Interviewer: The target is a NADAR domain-containing protein from a viral metagenome, with this sequence: MAIAFSSKTEAYKEFSNFHPSPIVIDGISYRTVEHFFQSQKFPTSPELQAKIRDAPTPVGAKRMGKRPSPHFRADWDQVKEEIMLKGLKAKFQDPILAALLKSTGTAFLQEASPWDSYWGTGKGCGRNRMGILLMQVRTGLNV

The binder is a nanobody, numbered sequentially along its chain, and it starts as: DVQLVESGGGLVQPGGSLRLSCAASESISSTNIYAWYRQGPGEQRELVAVIFRNDYTVYADSVKGRFTISRDNAKNMVYLLMSNLRPEDTAVYYCNRGRFGPWGQGTQVTVSS

A model of the two together, with the target as the first chain:
């Protein structure tokens, strides 16, 4: 009925943005969706984007993306889901990851993140936007 | 690195059957993904079959209905049962834990009359 995932769960850890998933978007390589997502916060600073892209870990990329910066795009809240969806579509072009996502059938997907009520479920009432976008990508694979 | 050893290949007539085995050096029960790939002469390596932790399976169109992937967690084994073999199934077959290397030596399957 429902599948809860995180970077720390044994099952379905591959759905986490932290999972190693080399992707190429607009000719640029990223180690994970997290690296891509965080870099897109700073479109007017190629230097900061490169530092985020080159972070050794997705945790490091996330920390850099959370630091205050005058280069942070003012429209982030309006575009962040579109940017996330772009990263997820690139990730799930991998045939194995696509098959794994398809294998979940019609199950409801939830990002089990107690500290994130927007992308994850938070403490139970979160918006689960990550799970919703993953299910949107899954629907596109079944066509 | 995790060691995966393929075996069970050989020479077989068209229409014949073989069962390939993949022995893992570590427990396979916690791993979400095992896959069989193959590489024919002068070809790129291609995905043949996948089995996931929930026993969901996916097959390449060229082998659907003829090949069956399975696993035995107690024996740390993944299998590929190949039936109704055709000359175009001739390849070196590789077992892998998902999407990236390392790759083993593989096992040669040759389908010839």
């Amino acid at each position: 009925m429902a599948i809860a995932f995180s970077s720390k769960t044994e099952a379905y850890k591959e759905f986490s943005n932290f999972h190693p998933s080399p992707i190429v978007i607009d000719g640029i390589s990223y180690r994970t969706v997290e690296h891509f997502f965080q870099s897109q916060k700073f479109p007017t600073s190629p230097e900061l984007q490169a530092k985020i892209r080159d972070a050794p870990t997705p945790v490091g990329a996330k920390r850099m993306g959370k630091r205050p910066s005058p280069h942070f795009r003012a429209d982030w809240d309006q575009v962040k889901e579109e940017i996330m969806l772009k990263g997820l579509k690139a990730k799930f072009q991998d045939p194995i990851l696509a098959a794994l996502l398809k294998s979940t059938g019609t199950a409801f997907l939830q990002e089990a993140s107690p500290w994130d009520s927007y992308w994850g479920t938070g403490k139970g009432c979160g918006r689960n936007r990550m799970g919703i976008l993953l299910m949107q990508v899954r629907t596109g694979l079944n066509v | 690195d995790v060691q995966l050893v393929e075996s069970g290949g050989g020479l077989v007539q068209p229409g014949g059957s073989l069962r390939l085995s993949c022995a893992a050096s570590e427990s396979i029960s916690s791993t979400n993904i095992y896959a069989w790939y193959r590489q024919g002469p002068g070809e790129q390596r291609e995905l043949v079959a996948v089995i996931f932790r929930n026993d969901y399976t996916v097959y390449a169109d060229s082998v659907k209905g003829r090949f069956t992937i399975s696993r035995d967690n107690a024996k740390n084994m993944v299998y590929l049962l190949m039936s109704n073999l055709r000359p175009e199934d001739t390849a070196v077959y590789y077992c892998n834990r998902g999407r990236f290397g390392p790759w083993g030596q593989g096992t040669q399957v040759t389908v010839s009359s």

Which site are we looking at?

Designer: It comprises the target's helical residues K13, E14, I96, L97, A99, L100 and S103, and its loop residues E10, A11, Y12, H19, P20, P22 and D94. All structures and outcomes here are model predictions, untested by experiment.

Interviewer: The starting nanobody has no reliable pose, so it has no contacts to go on. With Y56I+R99G, in CDR2 and CDR3, is binding tightened or loosened?

Designer: Loosened, by the look of the prediction. Both side chains shrink and a positive charge goes, but with the pose still unsettled, no contact explains the result.

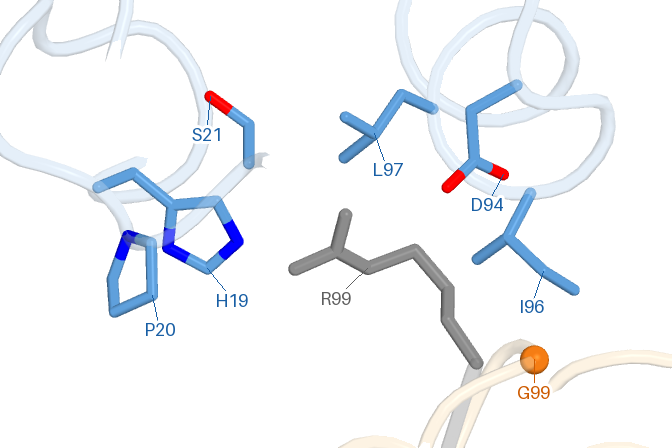
R99G near target H19, D94 and I96, with the old side chain gray, the new one orange and target residues blue. Throughout, dashed lines are the polar contacts of just the one model drawn; the text follows the consensus of the predictions, so the two can differ.

Interviewer: What happens when the starting binder carries N32V+F52W+Y56W+R99V, spread across all three CDRs?

Designer: Predicted binding probably deteriorates. These greasier side chains produce no dependable pose either, and I can't single out one mutation.

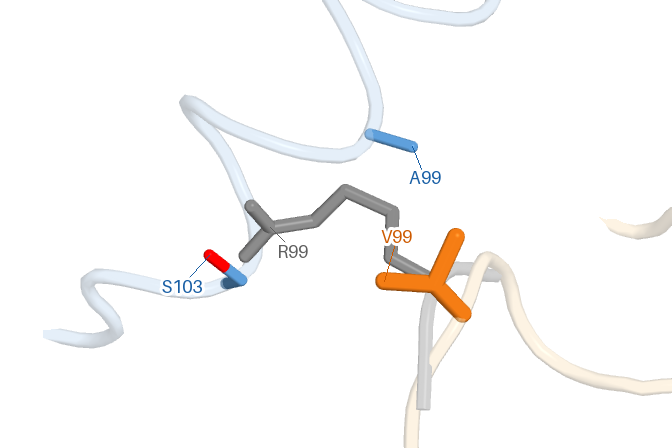
R99V near target A99 and S103, with the old binder laid onto the new pose.

Interviewer: F52S swaps a CDR2 ring for a small polar side chain. How would you classify its effect on binding?

Designer: Decreased, in the model. The binder still finds no clear placement, so the cause is unknown and the parent sequence stays.

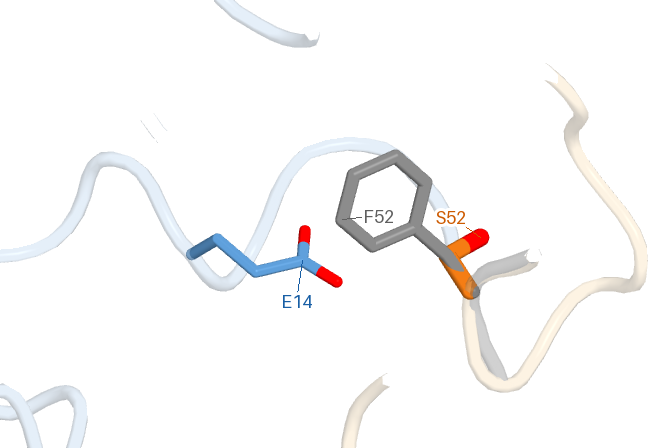
F52S near target E14, with the old binder laid onto the new pose.

Interviewer: Is F52Y+N54G, both in CDR2 of that same unplaced binder, a favourable change?

Designer: Yes, strongly favourable in the prediction, and it becomes the parent sequence. A credible pose appears. The binder's Y52 rests against target I96 and L100 and hydrogen-bonds to their backbone, while its G54 makes no lasting contact. Tyrosine plausibly suits this spot because its ring covers hydrophobic side chains while its hydroxyl reaches the main chain. Glycine may help the loop bend, though, so the credit is shared.

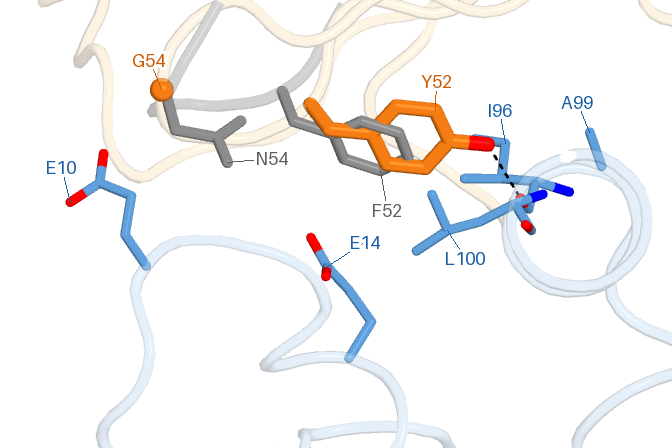
F52Y+N54G near target E10, E14, I96 and L100, with the old binder laid onto the new pose.

Interviewer: The binder's R53, in CDR2, forms a salt bridge with target E14 but also lies against the like-charged K13. Does R53Y tighten or loosen binding?

Designer: The model suggests it loosens. Y53 touches target E10 and bonds to E14 through its own backbone, but the salt bridge is gone, as is the contact between binder V58 and target S103. A rigid ring may fit this polar spot less well than flexible arginine.

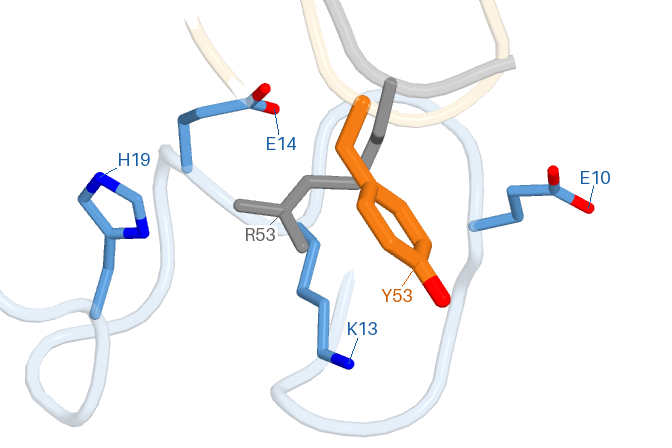
R53Y among target E10, K13, E14 and H19.

Interviewer: In CDR3, G98 only grazes target I96. What happens with G98Y?

Designer: Predicted binding deteriorates sharply, and the pose becomes unreliable. This parent sequence may not accommodate the ring, but there are no contacts to show why.

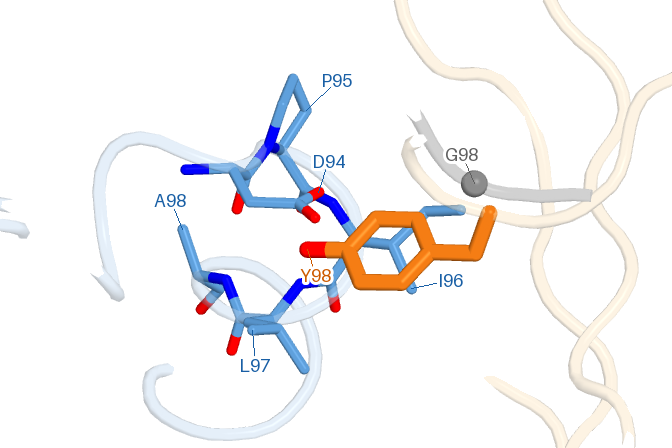
G98Y near target D94, I96 and L97, with the variant laid onto the earlier pose.

Interviewer: Take R53 again, still beside target K13 and paired with E14. Does R53W leave binding increased, decreased or unchanged?

Designer: Greatly decreased, by prediction, with no trustworthy pose left. Tryptophan is larger than tyrosine and fares worse, which suggests there is little room for a ring here.

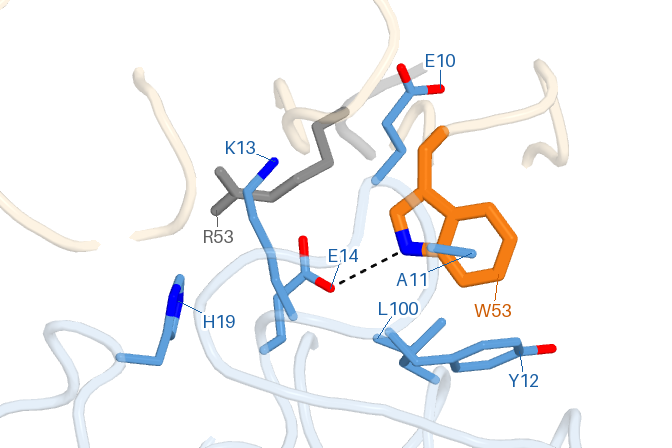
R53W among target E10, Y12, K13 and E14.

Interviewer: The binder's A35, in CDR1, touches target I96, and its Y52 holds I96 and L100. Its V58, in CDR2, meets target A99 and S103, and its R99 lies against D94. Is A35R+Y52F+V58F+R99L favourable?

Designer: No, it is predicted to be very unfavourable, and the pose dissolves. It puts a charge by a hydrophobic residue, removes a hydroxyl, enlarges a valine and takes a positive charge away from an aspartate. Any of those could hurt.

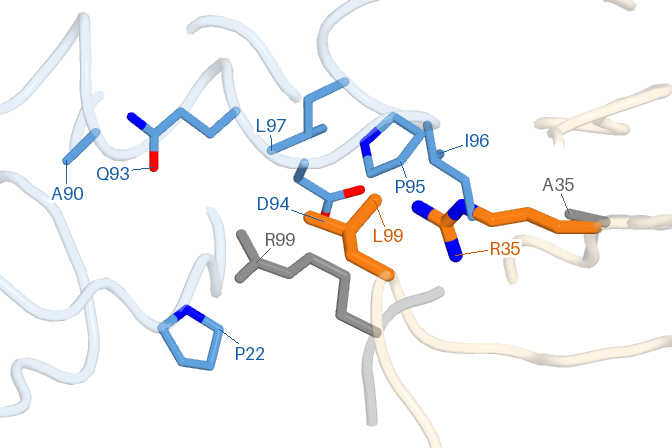
R99L and A35R near target P22, D94 and I96, with the variant laid onto the earlier pose.

Interviewer: Y56, in CDR2, leans on target L100 and hydrogen-bonds to S103. With Y56I alone, is binding tighter or looser?

Designer: Tighter, going by the model, so this is the new parent sequence. I56 nestles against target A11, Y12 and L100. Bridging those hydrophobic surfaces apparently outweighs losing the hydrogen bond, along with the contacts of binder A35 with target I96 and binder L47 with target P95. The same mutation fared badly earlier, but alongside R99G and in a binder with no settled pose.

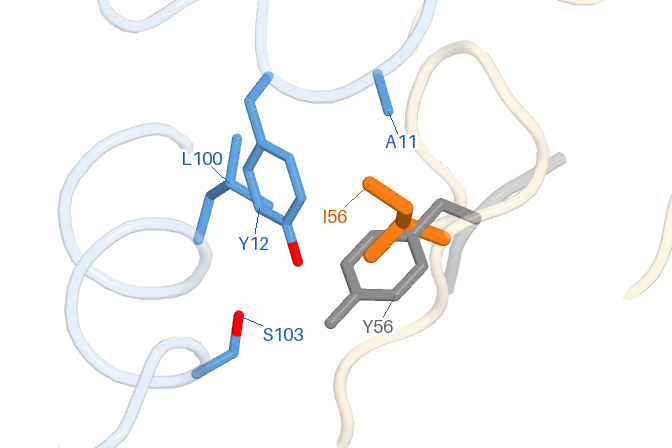
Y56I among target A11, Y12, L100 and S103.

Interviewer: R53 now lies against target K13 and E14, still close to the lysine's charge but without its salt bridge. What happens with R53S?

Designer: Predicted binding probably improves, and the mutation is carried forward. S53 hydrogen-bonds to the backbone of target Y12 and K13, and to E14 through both side chain and backbone. Binder G54 also gains a backbone-to-backbone bond with target E10. Serine likely removes the repulsion and lets the loop sit closer than arginine or a ring allows.

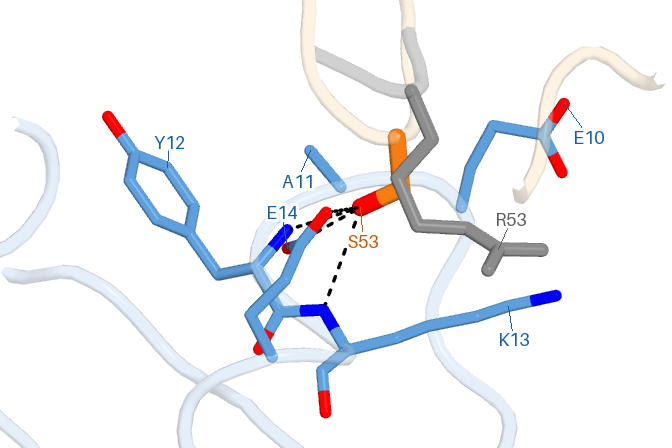
R53S among target E10, Y12, K13 and E14.

Interviewer: So S53 has that network, while Y52 touches target E14, I96 and L100 and bonds to the backbone of the latter two. How do you classify Y52F+S53Y?

Designer: A large decrease in predicted binding. F52 still covers target I96 and L100, and Y53 lies on K13 and E14, but both positions lose all their hydrogen bonds, and binder G54 loses its bond to target E10. Packing alone seems insufficient, though I can't divide the blame.

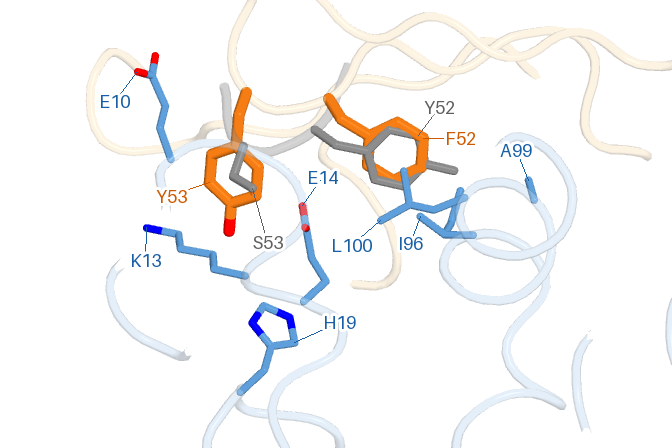
Y52F+S53Y among target K13, E14, I96 and L100.

Interviewer: The binder's S29 and Y34 in CDR1 and G101 in CDR3 make no stable contact, and its G98 just brushes target I96. Is S29T+Y34F+G98Y+G101A favourable?

Designer: Yes, favourable in the model, and it becomes the parent sequence. Y98 hydrogen-bonds to target D94 and lies against D94, I96 and L97, while the other three make no steady contact. Binder S30 and S53 gain bonds to target E10, and V58 regains target S103. In exchange, S53 gives up the backbone of target Y12 and K13, and binder I33 leaves target I96.

Tyrosine looks suited to this border between acidic and hydrophobic residues, yet G98Y alone did very badly before. Its three companions, or the intervening Y56I and R53S, may let it fit.

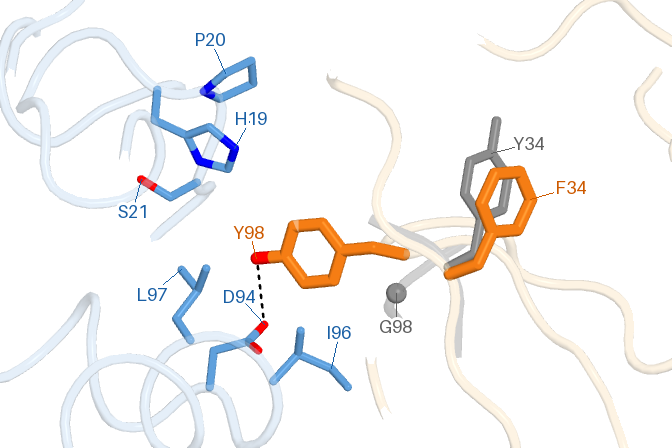
G98Y and Y34F, shown with target H19, D94, I96 and L97.

Interviewer: The binder's S53 now bonds to target E14 and the backbone of E10, and its G54 skims E10 and A11. Does S53F+G54F tighten or loosen binding?

Designer: It looks much looser in the prediction, with no convincing pose. Two rings probably crowd a turn that runs close to the target, and phenylalanine cannot replace serine's hydroxyl.

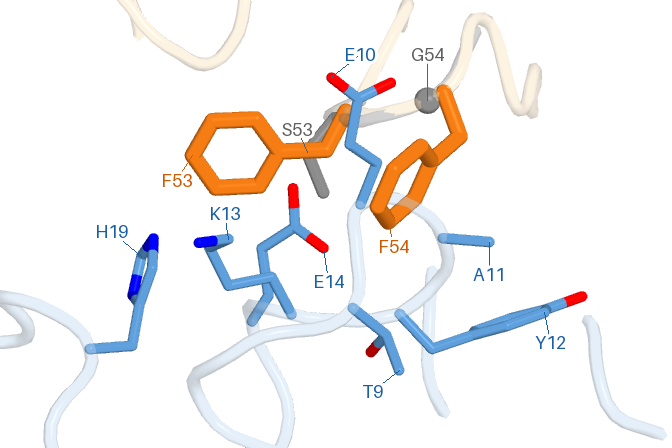
S53F+G54F near target E10, A11, K13 and E14, with the variant laid onto the earlier pose.

Interviewer: T31, in CDR1, has only a glancing contact with target K13. What happens with T31S?

Designer: Predicted binding probably stays level, so the parent sequence stands. S31 bonds to target K13, and binder S53 returns to the backbone of target Y12 and K13. But both S30 and S53 lose their bonds to target E10, so the trade seems roughly even.

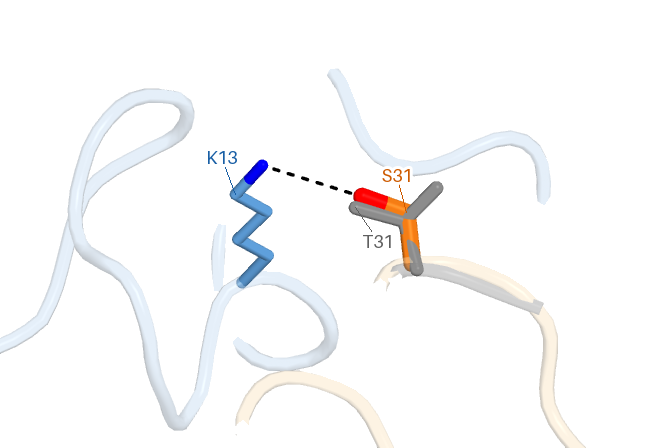
T31S beside target K13.

Interviewer: The binder's V58 sits against target A99, L100 and S103. With V58P, is binding increased, decreased or unchanged?

Designer: Heavily decreased, as modelled. P58 keeps only target S103. Binder S30 and S53 lose their bonds to target E10, although G54 gains one. Proline probably covers the helix less well than valine, and may distort the binder's strand.

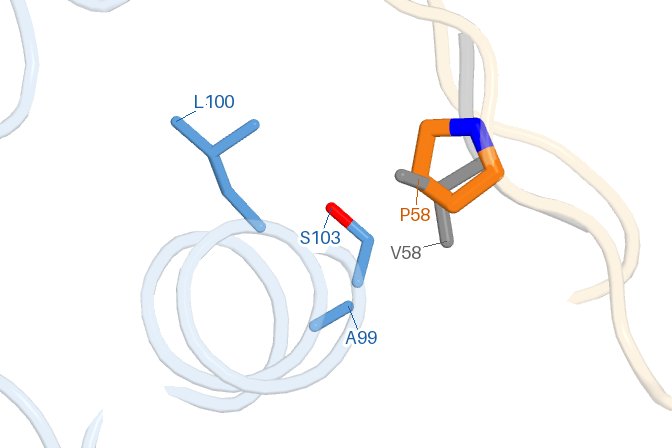
V58P beside target A99, L100 and S103.

Interviewer: Which design comes out best overall?

Designer: The one carrying S29T+Y34F+F52Y+R53S+N54G+Y56I+G98Y+G101A. It is predicted to bind far better than the start, with a confidently modelled interface. Its sequence is: DVQLVESGGGLVQPGGSLRLSCAASESITSTNIFAWYRQGPGEQRELVAVIYSGDITVYADSVKGRFTISRDNAKNMVYLLMSNLRPEDTAVYYCNRYRFAPWGQGTQVTVSS

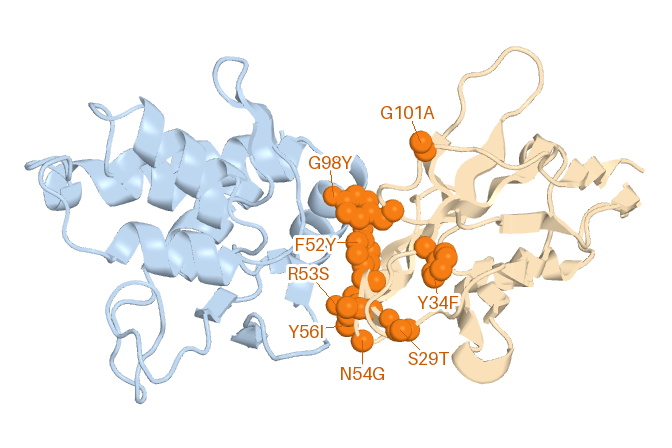
The final complex, with the target pale blue, the binder pale orange and side chains that differ from the start as orange spheres.

Interviewer: What does this target want from a binder?

Designer: The predictions favour hydrophobic cover around the target's I96 and L100, bordered by hydrogen bonds. On the binder, Y52 supplies both. Compact aliphatic side chains surround it: framework L47 and CDR2 V50 on target I96, I56 on target A11, Y12 and L100, and V58 on target A99, L100 and S103.

At the target's E10 and E14, they favour small polar residues, the binder's S30 and S53, with glycine at 54 and I33 resting on E14. In CDR3, Y98 spans target D94, I96 and L97, though it is only supported in its final sequence context, and R99 rests on target P22.

They argue against aromatic rings at binder position 53 and proline at 58. Designs that drop the hydroxyl of Y52 or put bulk at 54 also fare badly, though always with other mutations present.